Engineer: The target is poly(A) polymerase I, with this sequence: MNRSLLQGGFDLVEHLIGHGIGAIIAGGCARDLFFGVTPKDIDIICAGTDPETVSRALDEGGFTYEKFPKYHTGSDSDRLQGVWKIAGSEIDVILYETDCVSEAIQKFDYNLNQFALVGIQRGIEGASIRFMGAKHWSNLVRLREDARGSRAEKMEAKWLDLIAKAPMVNGRYVDQREVADVVS

The starting minibinder is: MSEEISEELRRKLKQIKALLDVEQFDDEPDEKPSELYRKAEEEVLKGSPEKLEKYIKELEEHGLLERLRKLR

Folding the sequences together gives this model.
């Protein structure tokens, strides 16, 4: 993983929290890090606020972005309020229609995506990757009825690839891993 | 008029909520700040700024805002 990109993600999460916005790095990028795969981008999941507050926080931080309102999120429009693609970086800010980020993570389409980075206030050296799902990732579980059939095929292929790379301690799957161990 | 609850207090409460939203996923979450936040949220609904300030002060003294200092 590019440490500069990851540090940029940590900085933006801290900025958003400082503006009263629930924010966490979660989903595919956290999943990929957990399995030792280099993610190409970072998704920051936000909750407990409105799109205008997110835009204002980004503006005050000097960020430039391309905003996609709720009606441009396709099949996700029933749970997302918007997406901000941060200019000059591979960071997306994604606002859910939930009161908190834990509820947002529960609305992910597959359990395999329910990974998050926690402890970011301790920096990259002190942060960890944690599985947050109710159904363990050792079995692929679809959590939403999505209209896109190819998504299910893509997720099964992804799961088969990742399970072969699953981290283990003493012959058992682990549910938490240090960020510093997978970005060095 | 019921402008008794200042924007500063509301801003602090939102910051606390956002931090607690994420901290619950850390290795050793503390349940006391979440309970104090819930009580503070009730005082916002009642429009009771004195009690709200009390709960926010208790949240600040619990060390929660030192973590926010590192957030900038």
């Amino acid at each position: 993983m590019n440490r500069s990109l990851l540090q940029g993600g940590f900085d933006l999460v801290e900025h958003l929290i400082g503006h009263g916005i629930g924010a966490i790095i979660a989903g595919g990028c956290a999943r990929d890090l957990f399995f030792g795969v280099t993610p190409k981008d970072i998704d920051i999941i936000c909750a407990g606020t409105d799109p205008e507050t997110v835009s204002r926080a980004l503006d005050e931080g000097g960020f430039t972005y391309e905003k996609f309102p709720k009606y441009h999120t396709g099949s996700d429009s029933d749970r997302l309020q918007g997406v901000w693609k941060i200019a000059g970086s591979e960071i997306d800010v994604i606002l859910y229609e939930t009161d908190c980020v834990s509820e947002a993570i529960q609305k992910f389409d597959y359990n395999l995506n329910q990974f998050a980075l926690v402890g970011i206030q301790r920096g990259i050296e002190g942060a960890s990757i944690r599985f947050m799902g109710a159904k363990h990732w050792s079995n692929l579980v679809r959590l939403r009825e999505d209209a896109r059939g190819s998504r299910a095929e893509k997720m099964e292929a992804k799961w088969l690839d990742l399970i072969a790379k699953a981290p283990m301690v003493n012959g058992r799957y682990v549910d938490q891993r240090e960020v510093a161990d997978v970005v060095s | 008029m019921s402008e008794e609850i200042s924007e500063e207090l509301r801003r602090k409460l939102k910051q606390i909520k956002a931090l607690l939203d994420v901290e619950q996923f850390d290795d050793e979450p503390d349940e006391k700040p979440s309970e104090l936040y819930r009580k503070a949220e009730e005082e916002v609904l009642k429009g009771s700024p004195e009690k709200l300030e009390k709960y926010i002060k208790e949240l600040e003294e619990h060390g929660l805002l030192e973590r926010l200092r590192k957030l900038r």

Analyst: All structures and binding effects here are computed predictions, not measurements.

Engineer: The binder's R67, in helix 4, only grazes target Q121. What does R67F do to affinity?

Analyst: It reduces predicted affinity, so the starting design remains the running best. The variant has no reliable placement on the target, which leaves the cause unclear.

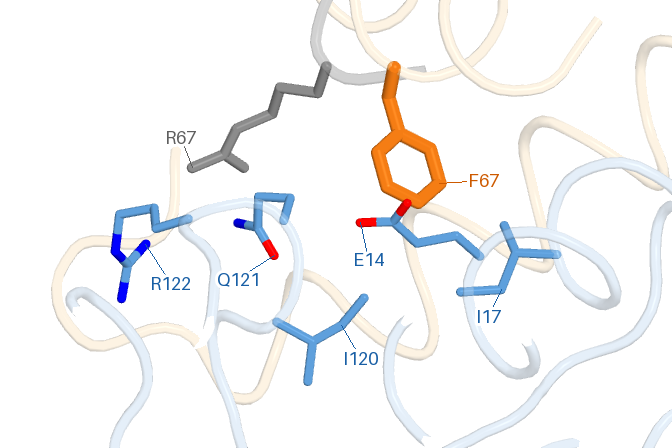
R67F near target E14, I17, I120, Q121 and R122, with the old side chain gray, the new one orange and target residues blue. Dashes in these pictures mark polar contacts in a single prediction; the text counts only contacts that most of the models share.

Engineer: D21, in binder helix 1, rests against target C100 and V101 and hydrogen-bonds to the V101 backbone. How does D21I affect the bound state?

Analyst: The modelled bound state is greatly destabilised, with no dependable pose. Isoleucine cannot accept a hydrogen bond, and its branched side chain may fit poorly beside the target backbone.

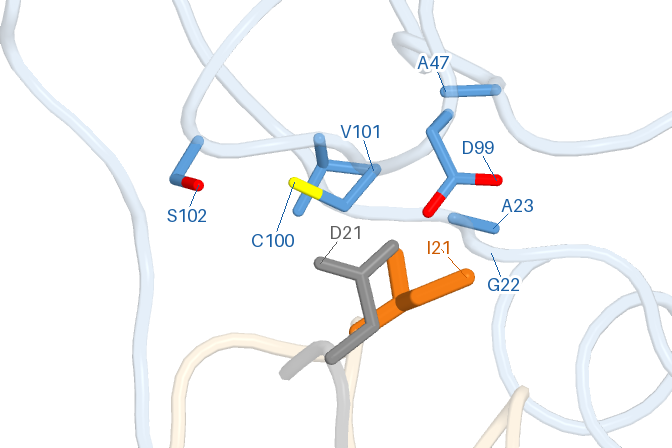
D21I laid onto the earlier design's pose, near target D99, C100, V101 and S102.

Engineer: The binder's K17, also in helix 1, hydrogen-bonds to the backbone of target D99. Does K17R impair binding?

Analyst: Yes, predicted binding is impaired, and the binder's position becomes uncertain. Arginine keeps the positive charge, so lysine's reach or smaller tip may be what matters.

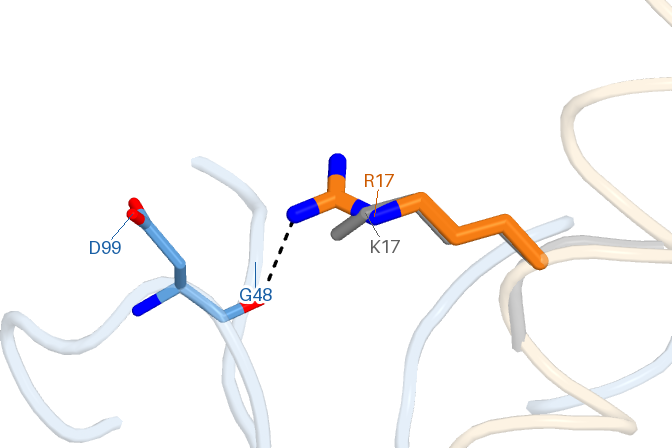
K17R beside target G48 and D99.

Engineer: Binder loop residue D26 forms a salt bridge with target R122 and hydrogen-bonds to target Q121 and, through its backbone, R130. What happens to affinity with D26G?

Analyst: It is predicted to fall, and no trustworthy complex emerges. Glycine removes the carboxylate that pairs with R122 and probably loosens the loop.

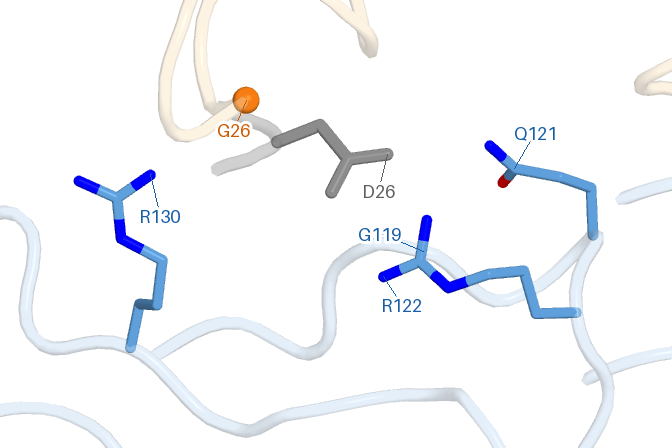
D26G among target G119, Q121, R122 and R130.

Engineer: F25 ends binder helix 1, touching target I24, V101, S102 and M132 while its backbone bonds to R130. What is the impact of F25L on the bound state?

Analyst: The computed bound state is stabilised, making this design the running best. Leucine keeps the S102, M132 and R130 contacts, while binder D26 trades its bond to target Q121 for packing against V118. The smaller side chain may let this segment settle more comfortably.

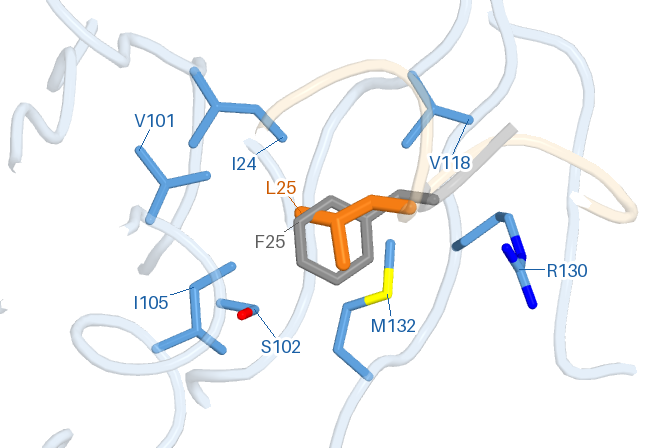
F25L with target I24, V101, S102, V118, R130 and M132.

Engineer: With F25L carried forward, binder D21 still touches target C100 and bonds to the V101 backbone. Does D21L weaken binding?

Analyst: Yes, predicted binding is severely weakened, with no credible pose. Leucine fares like isoleucine, which suggests that the trouble goes beyond where the side chain branches.

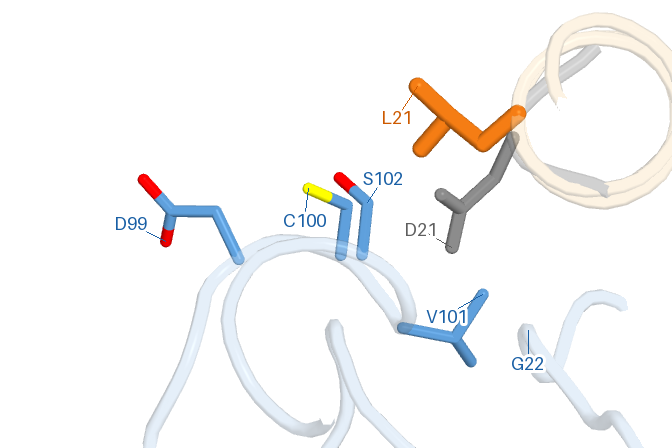
D21L near target G22, D99, C100, V101 and S102.

Engineer: Binder R67 now lies against target Q121. What does R67S do to affinity?

Analyst: It leaves predicted affinity about the same and is not kept. Serine still touches Q121, binder L71 shifts from target I17 to Q121, and binder Q15 gains packing against target G18. The arginine's charge seems dispensable.

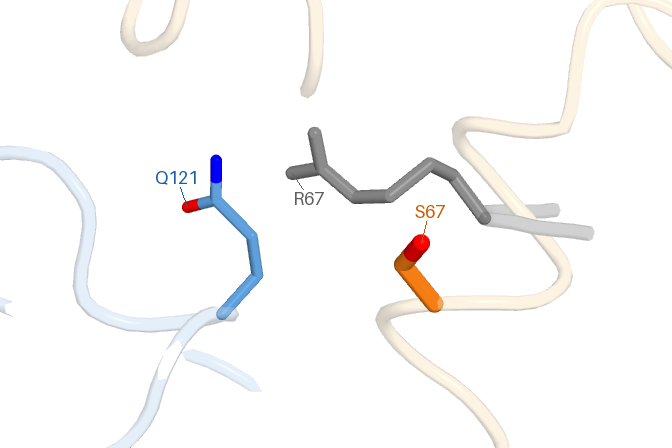
R67S beside target Q121.

Engineer: How does the bound state respond to D21I in the F25L design, where the aspartate meets target C100 and V101?

Analyst: It is again strongly destabilised in the prediction, and the binder cannot be placed reliably. F25L apparently does nothing to make this site accept isoleucine.

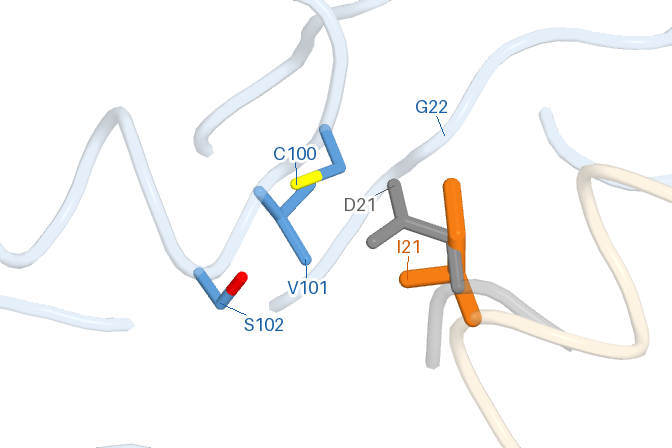
D21I laid onto the earlier design's pose, with target G22, C100, V101 and S102.

Engineer: Binder D26 now touches target V118, alongside its links to R122 and R130. Does D26F impair binding?

Analyst: Yes, binding is expected to suffer, and the pose is uncertain. Both glycine and phenylalanine lose ground here, pointing to the missing negative charge as a shared cause.

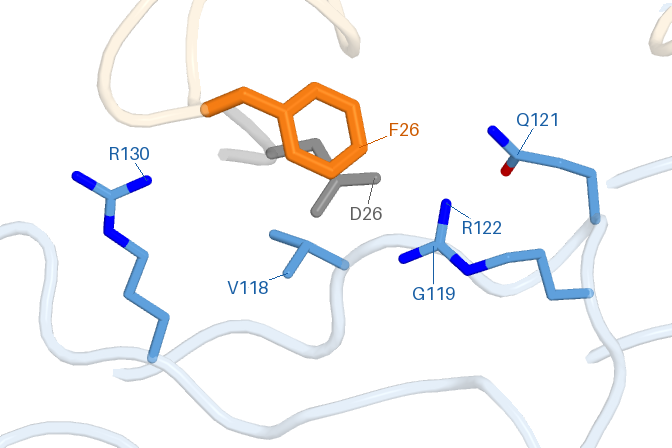
D26F among target V118, G119, Q121, R122 and R130.

Engineer: Back at binder D21, against target C100 and V101, what does D21W do to affinity?

Analyst: It sharply reduces predicted affinity and yields no convincing complex. Isoleucine, leucine and tryptophan are all bulkier and more hydrophobic than aspartate, so the site probably prefers something small and polar.

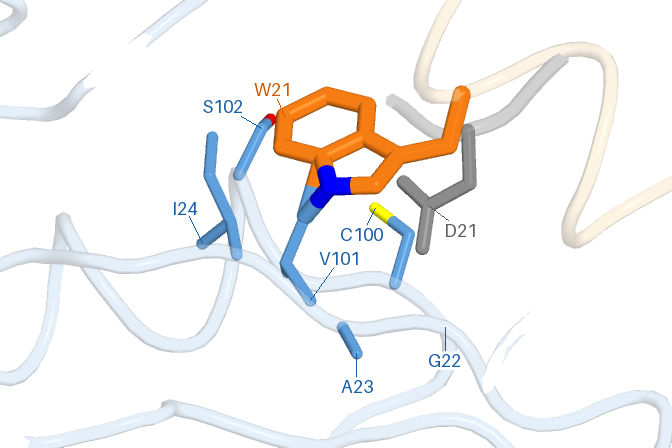
D21W near target G22, A23, I24, C100, V101 and S102.

Engineer: L64, in binder helix 4, makes no consistent contact with the target. How would you characterise the impact of L64V on the bound state?

Analyst: The modelled bound state is greatly stabilised, and L64V joins F25L in the running best. Valine makes no lasting contact either. Binder D21 even loses its bond to target V101, and binder R67 leaves target Q121. The contacts do not explain the gain, though altered packing within the binder might.

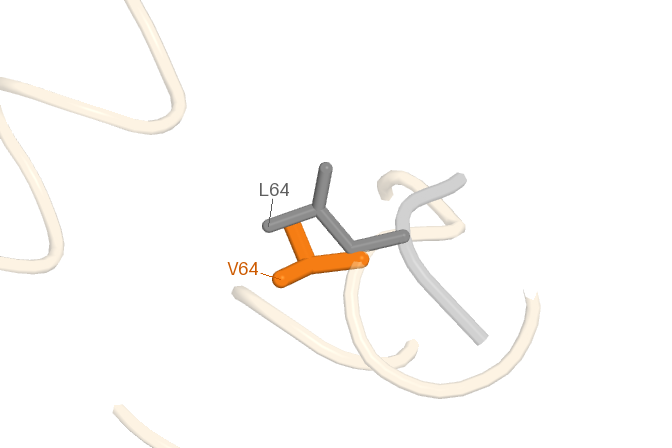
L64V, with no target residue close enough to draw.

Engineer: Binder R67 now has no regular partner on the target. Does R67F impair binding in this setting?

Analyst: Yes, predicted binding is badly impaired. Phenylalanine reaches target E14, I17, I120 and Q121, and binder L68 meets I17. However, binder L71 loses I17, and binder K17 loses a salt bridge with target D99. The ring may gain its contacts by displacing better ones.

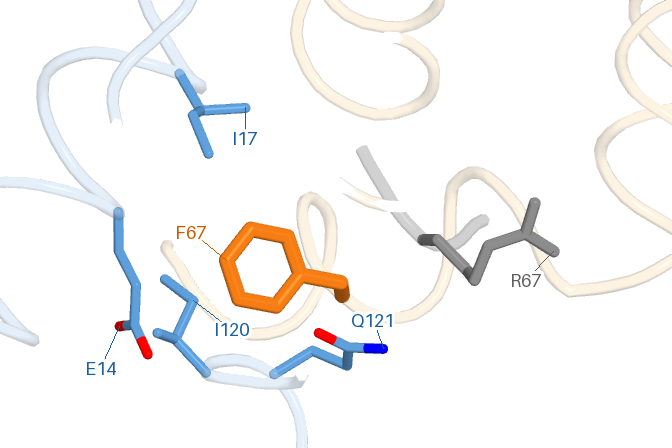
R67F with target E14, I17, I120 and Q121.

Engineer: D27, in the binder loop, only brushes target R130 and Q176. What does D27P do to affinity?

Analyst: It lowers computed affinity. Proline rests against R130, and binder D26 gains a hydrogen bond to the backbone of target G119. Stiffening the loop or removing a negative charge near R130 may outweigh those additions.

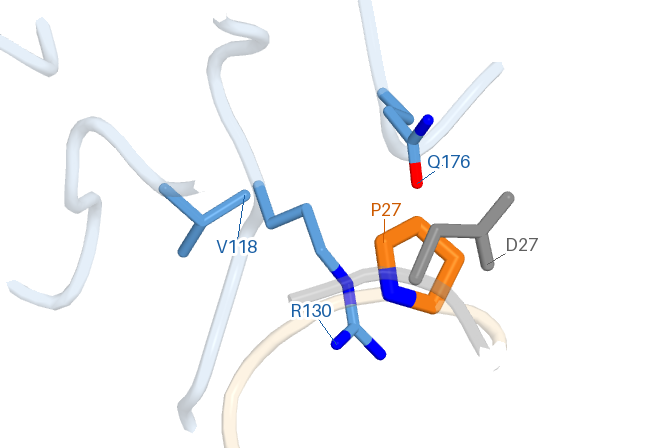
D27P near target V118, R130 and Q176.

Engineer: L68, in binder helix 4, lacks a persistent target contact. How does L68R affect the bound state?

Analyst: The predicted bound state is greatly destabilised. Arginine forms a salt bridge with target E14, but binder L71 loses both E14 and I17. The charge pair seems a poor exchange for that packing.

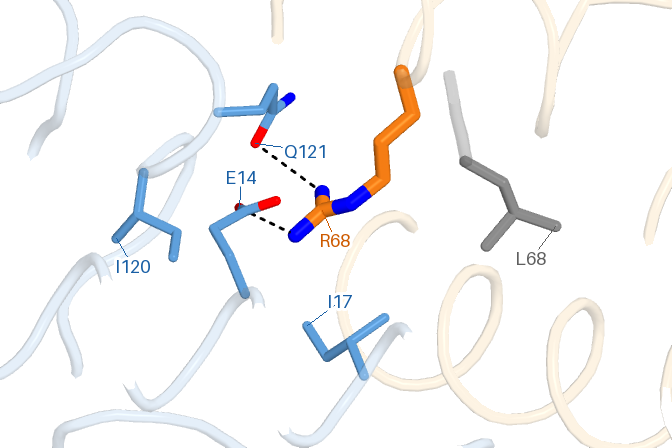
L68R, with the old binder laid onto the new pose, near target E14, I17, I120 and Q121.

Engineer: Binder loop residue P29 also has no firm hold on the target. Does P29L weaken binding?

Analyst: Yes, modelled binding is much weaker. Leucine skims target Q121 and binder E28 pairs with target R122, but binder D26 loses its backbone bond to target R130. Proline may hold the loop in the shape that bond needs.

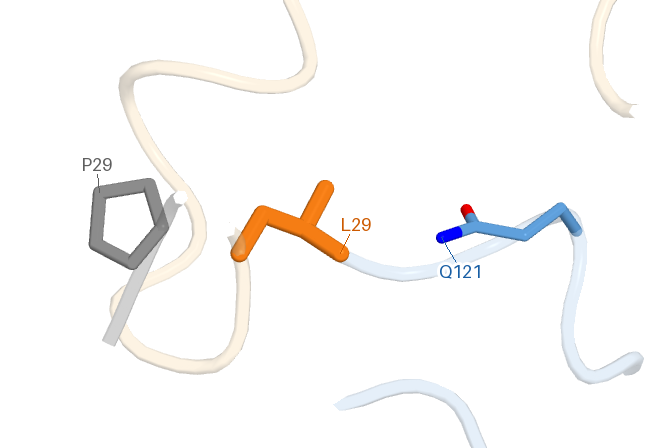
P29L beside target Q121.

Engineer: E66, in binder helix 4, has no stable target contact. What happens to affinity with E66K?

Analyst: Predicted affinity drops steeply. Lysine finds no regular partner either, so the contacts offer no explanation. The charge reversal could disturb the binder's own helices or its longer-range attraction to the target.

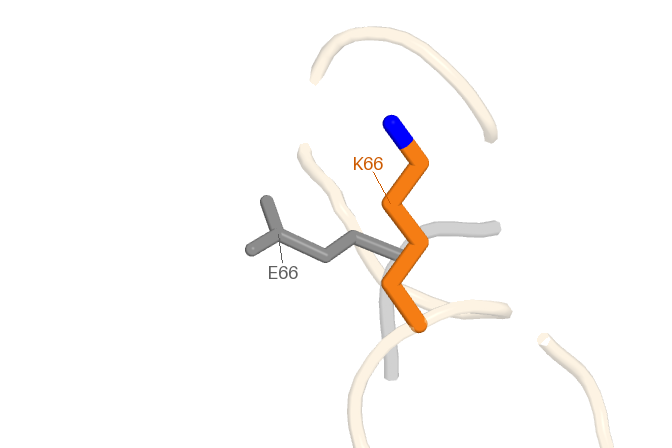
E66K, with no target residue near enough to show.

Engineer: Binder L25 touches target M132 and bonds through its backbone to R130. What is the impact of L25Y on the bound state?

Analyst: The computed bound state is strongly destabilised. Tyrosine keeps those contacts, adds packing against target V101 and S102, and hydrogen-bonds to S102, while binder D21 regains its V101 bond. But binder K17 loses its bond to the target D99 backbone, and binder L71 leaves target I17. Since leucine also outperforms phenylalanine, an aromatic ring here may shift the binder unfavourably.

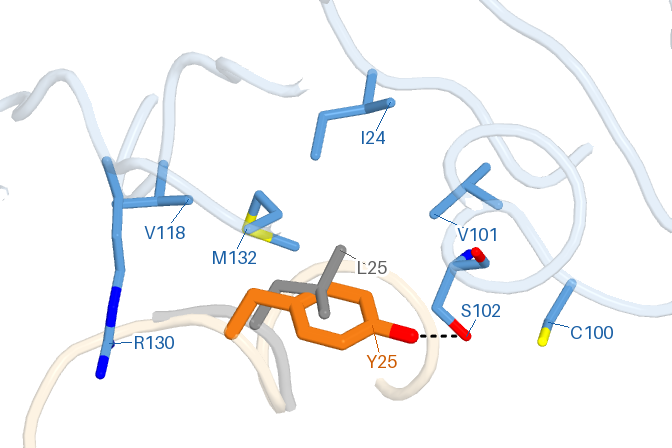
L25Y among target I24, V101, S102, R130 and M132.

Engineer: A18, in binder helix 1, sits against target I17, G20 and I21. Does A18I impair binding?

Analyst: Yes, predicted binding is heavily impaired. Isoleucine retains only G20, binder K17 loses its hydrogen bond and salt bridge to target D99, and binder L19 loses target I17. The extra bulk probably props the helix away from a surface that alanine fits closely.

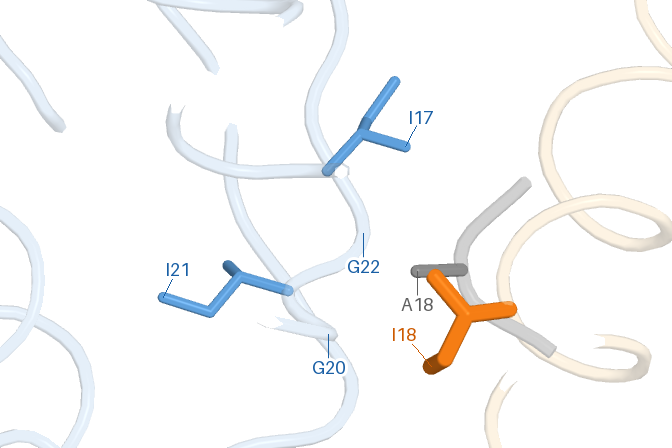
A18I against target I17, G20, I21 and G22.

Engineer: Which design is best overall?

Analyst: The one carrying F25L and L64V. It is predicted to bind far better than the start, with a confidently modelled interface. Its sequence is: MSEEISEELRRKLKQIKALLDVEQLDDEPDEKPSELYRKAEEEVLKGSPEKLEKYIKELEEHGVLERLRKLR

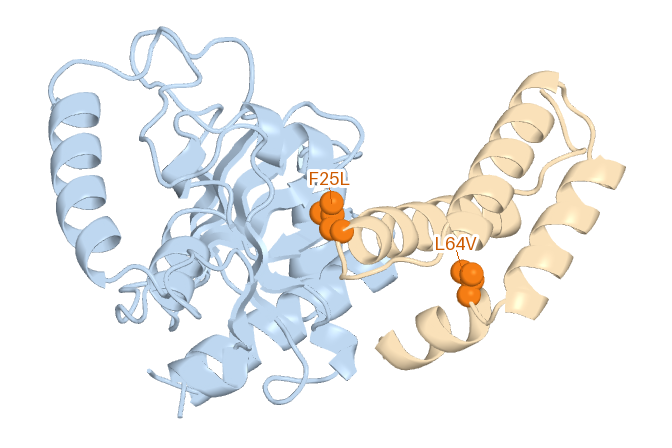
The whole final complex, with the target pale blue, the binder pale orange and the F25L and L64V side chains as orange spheres.

Engineer: What does this target want from a binder?

Analyst: The predictions favour an interface carried by helix 1 and the following loop. Binder Q15 bonds to the backbone of target G18, a small A18 fits against target I17, G20 and I21, and the binder's hydrophobic L19 and V22, joined by L71 from helix 4, cover I17. They also favour lysine at binder position 17 for target D99, aspartate at 21 beside target C100, leucine at 25 against target M132, and aspartate at 26 for target R122, with the backbone at 25 and 26 bonding to target R130.

Outside those contacts, the predictions prefer valine at binder position 64 and keeping D27, P29, E66 and L68, while position 67 tolerates serine but not phenylalanine. They disfavour large hydrophobic residues at 21, added bulk at 18, aromatic rings at 25, and new contacts that come at the expense of the binder's K17, D26 or L71.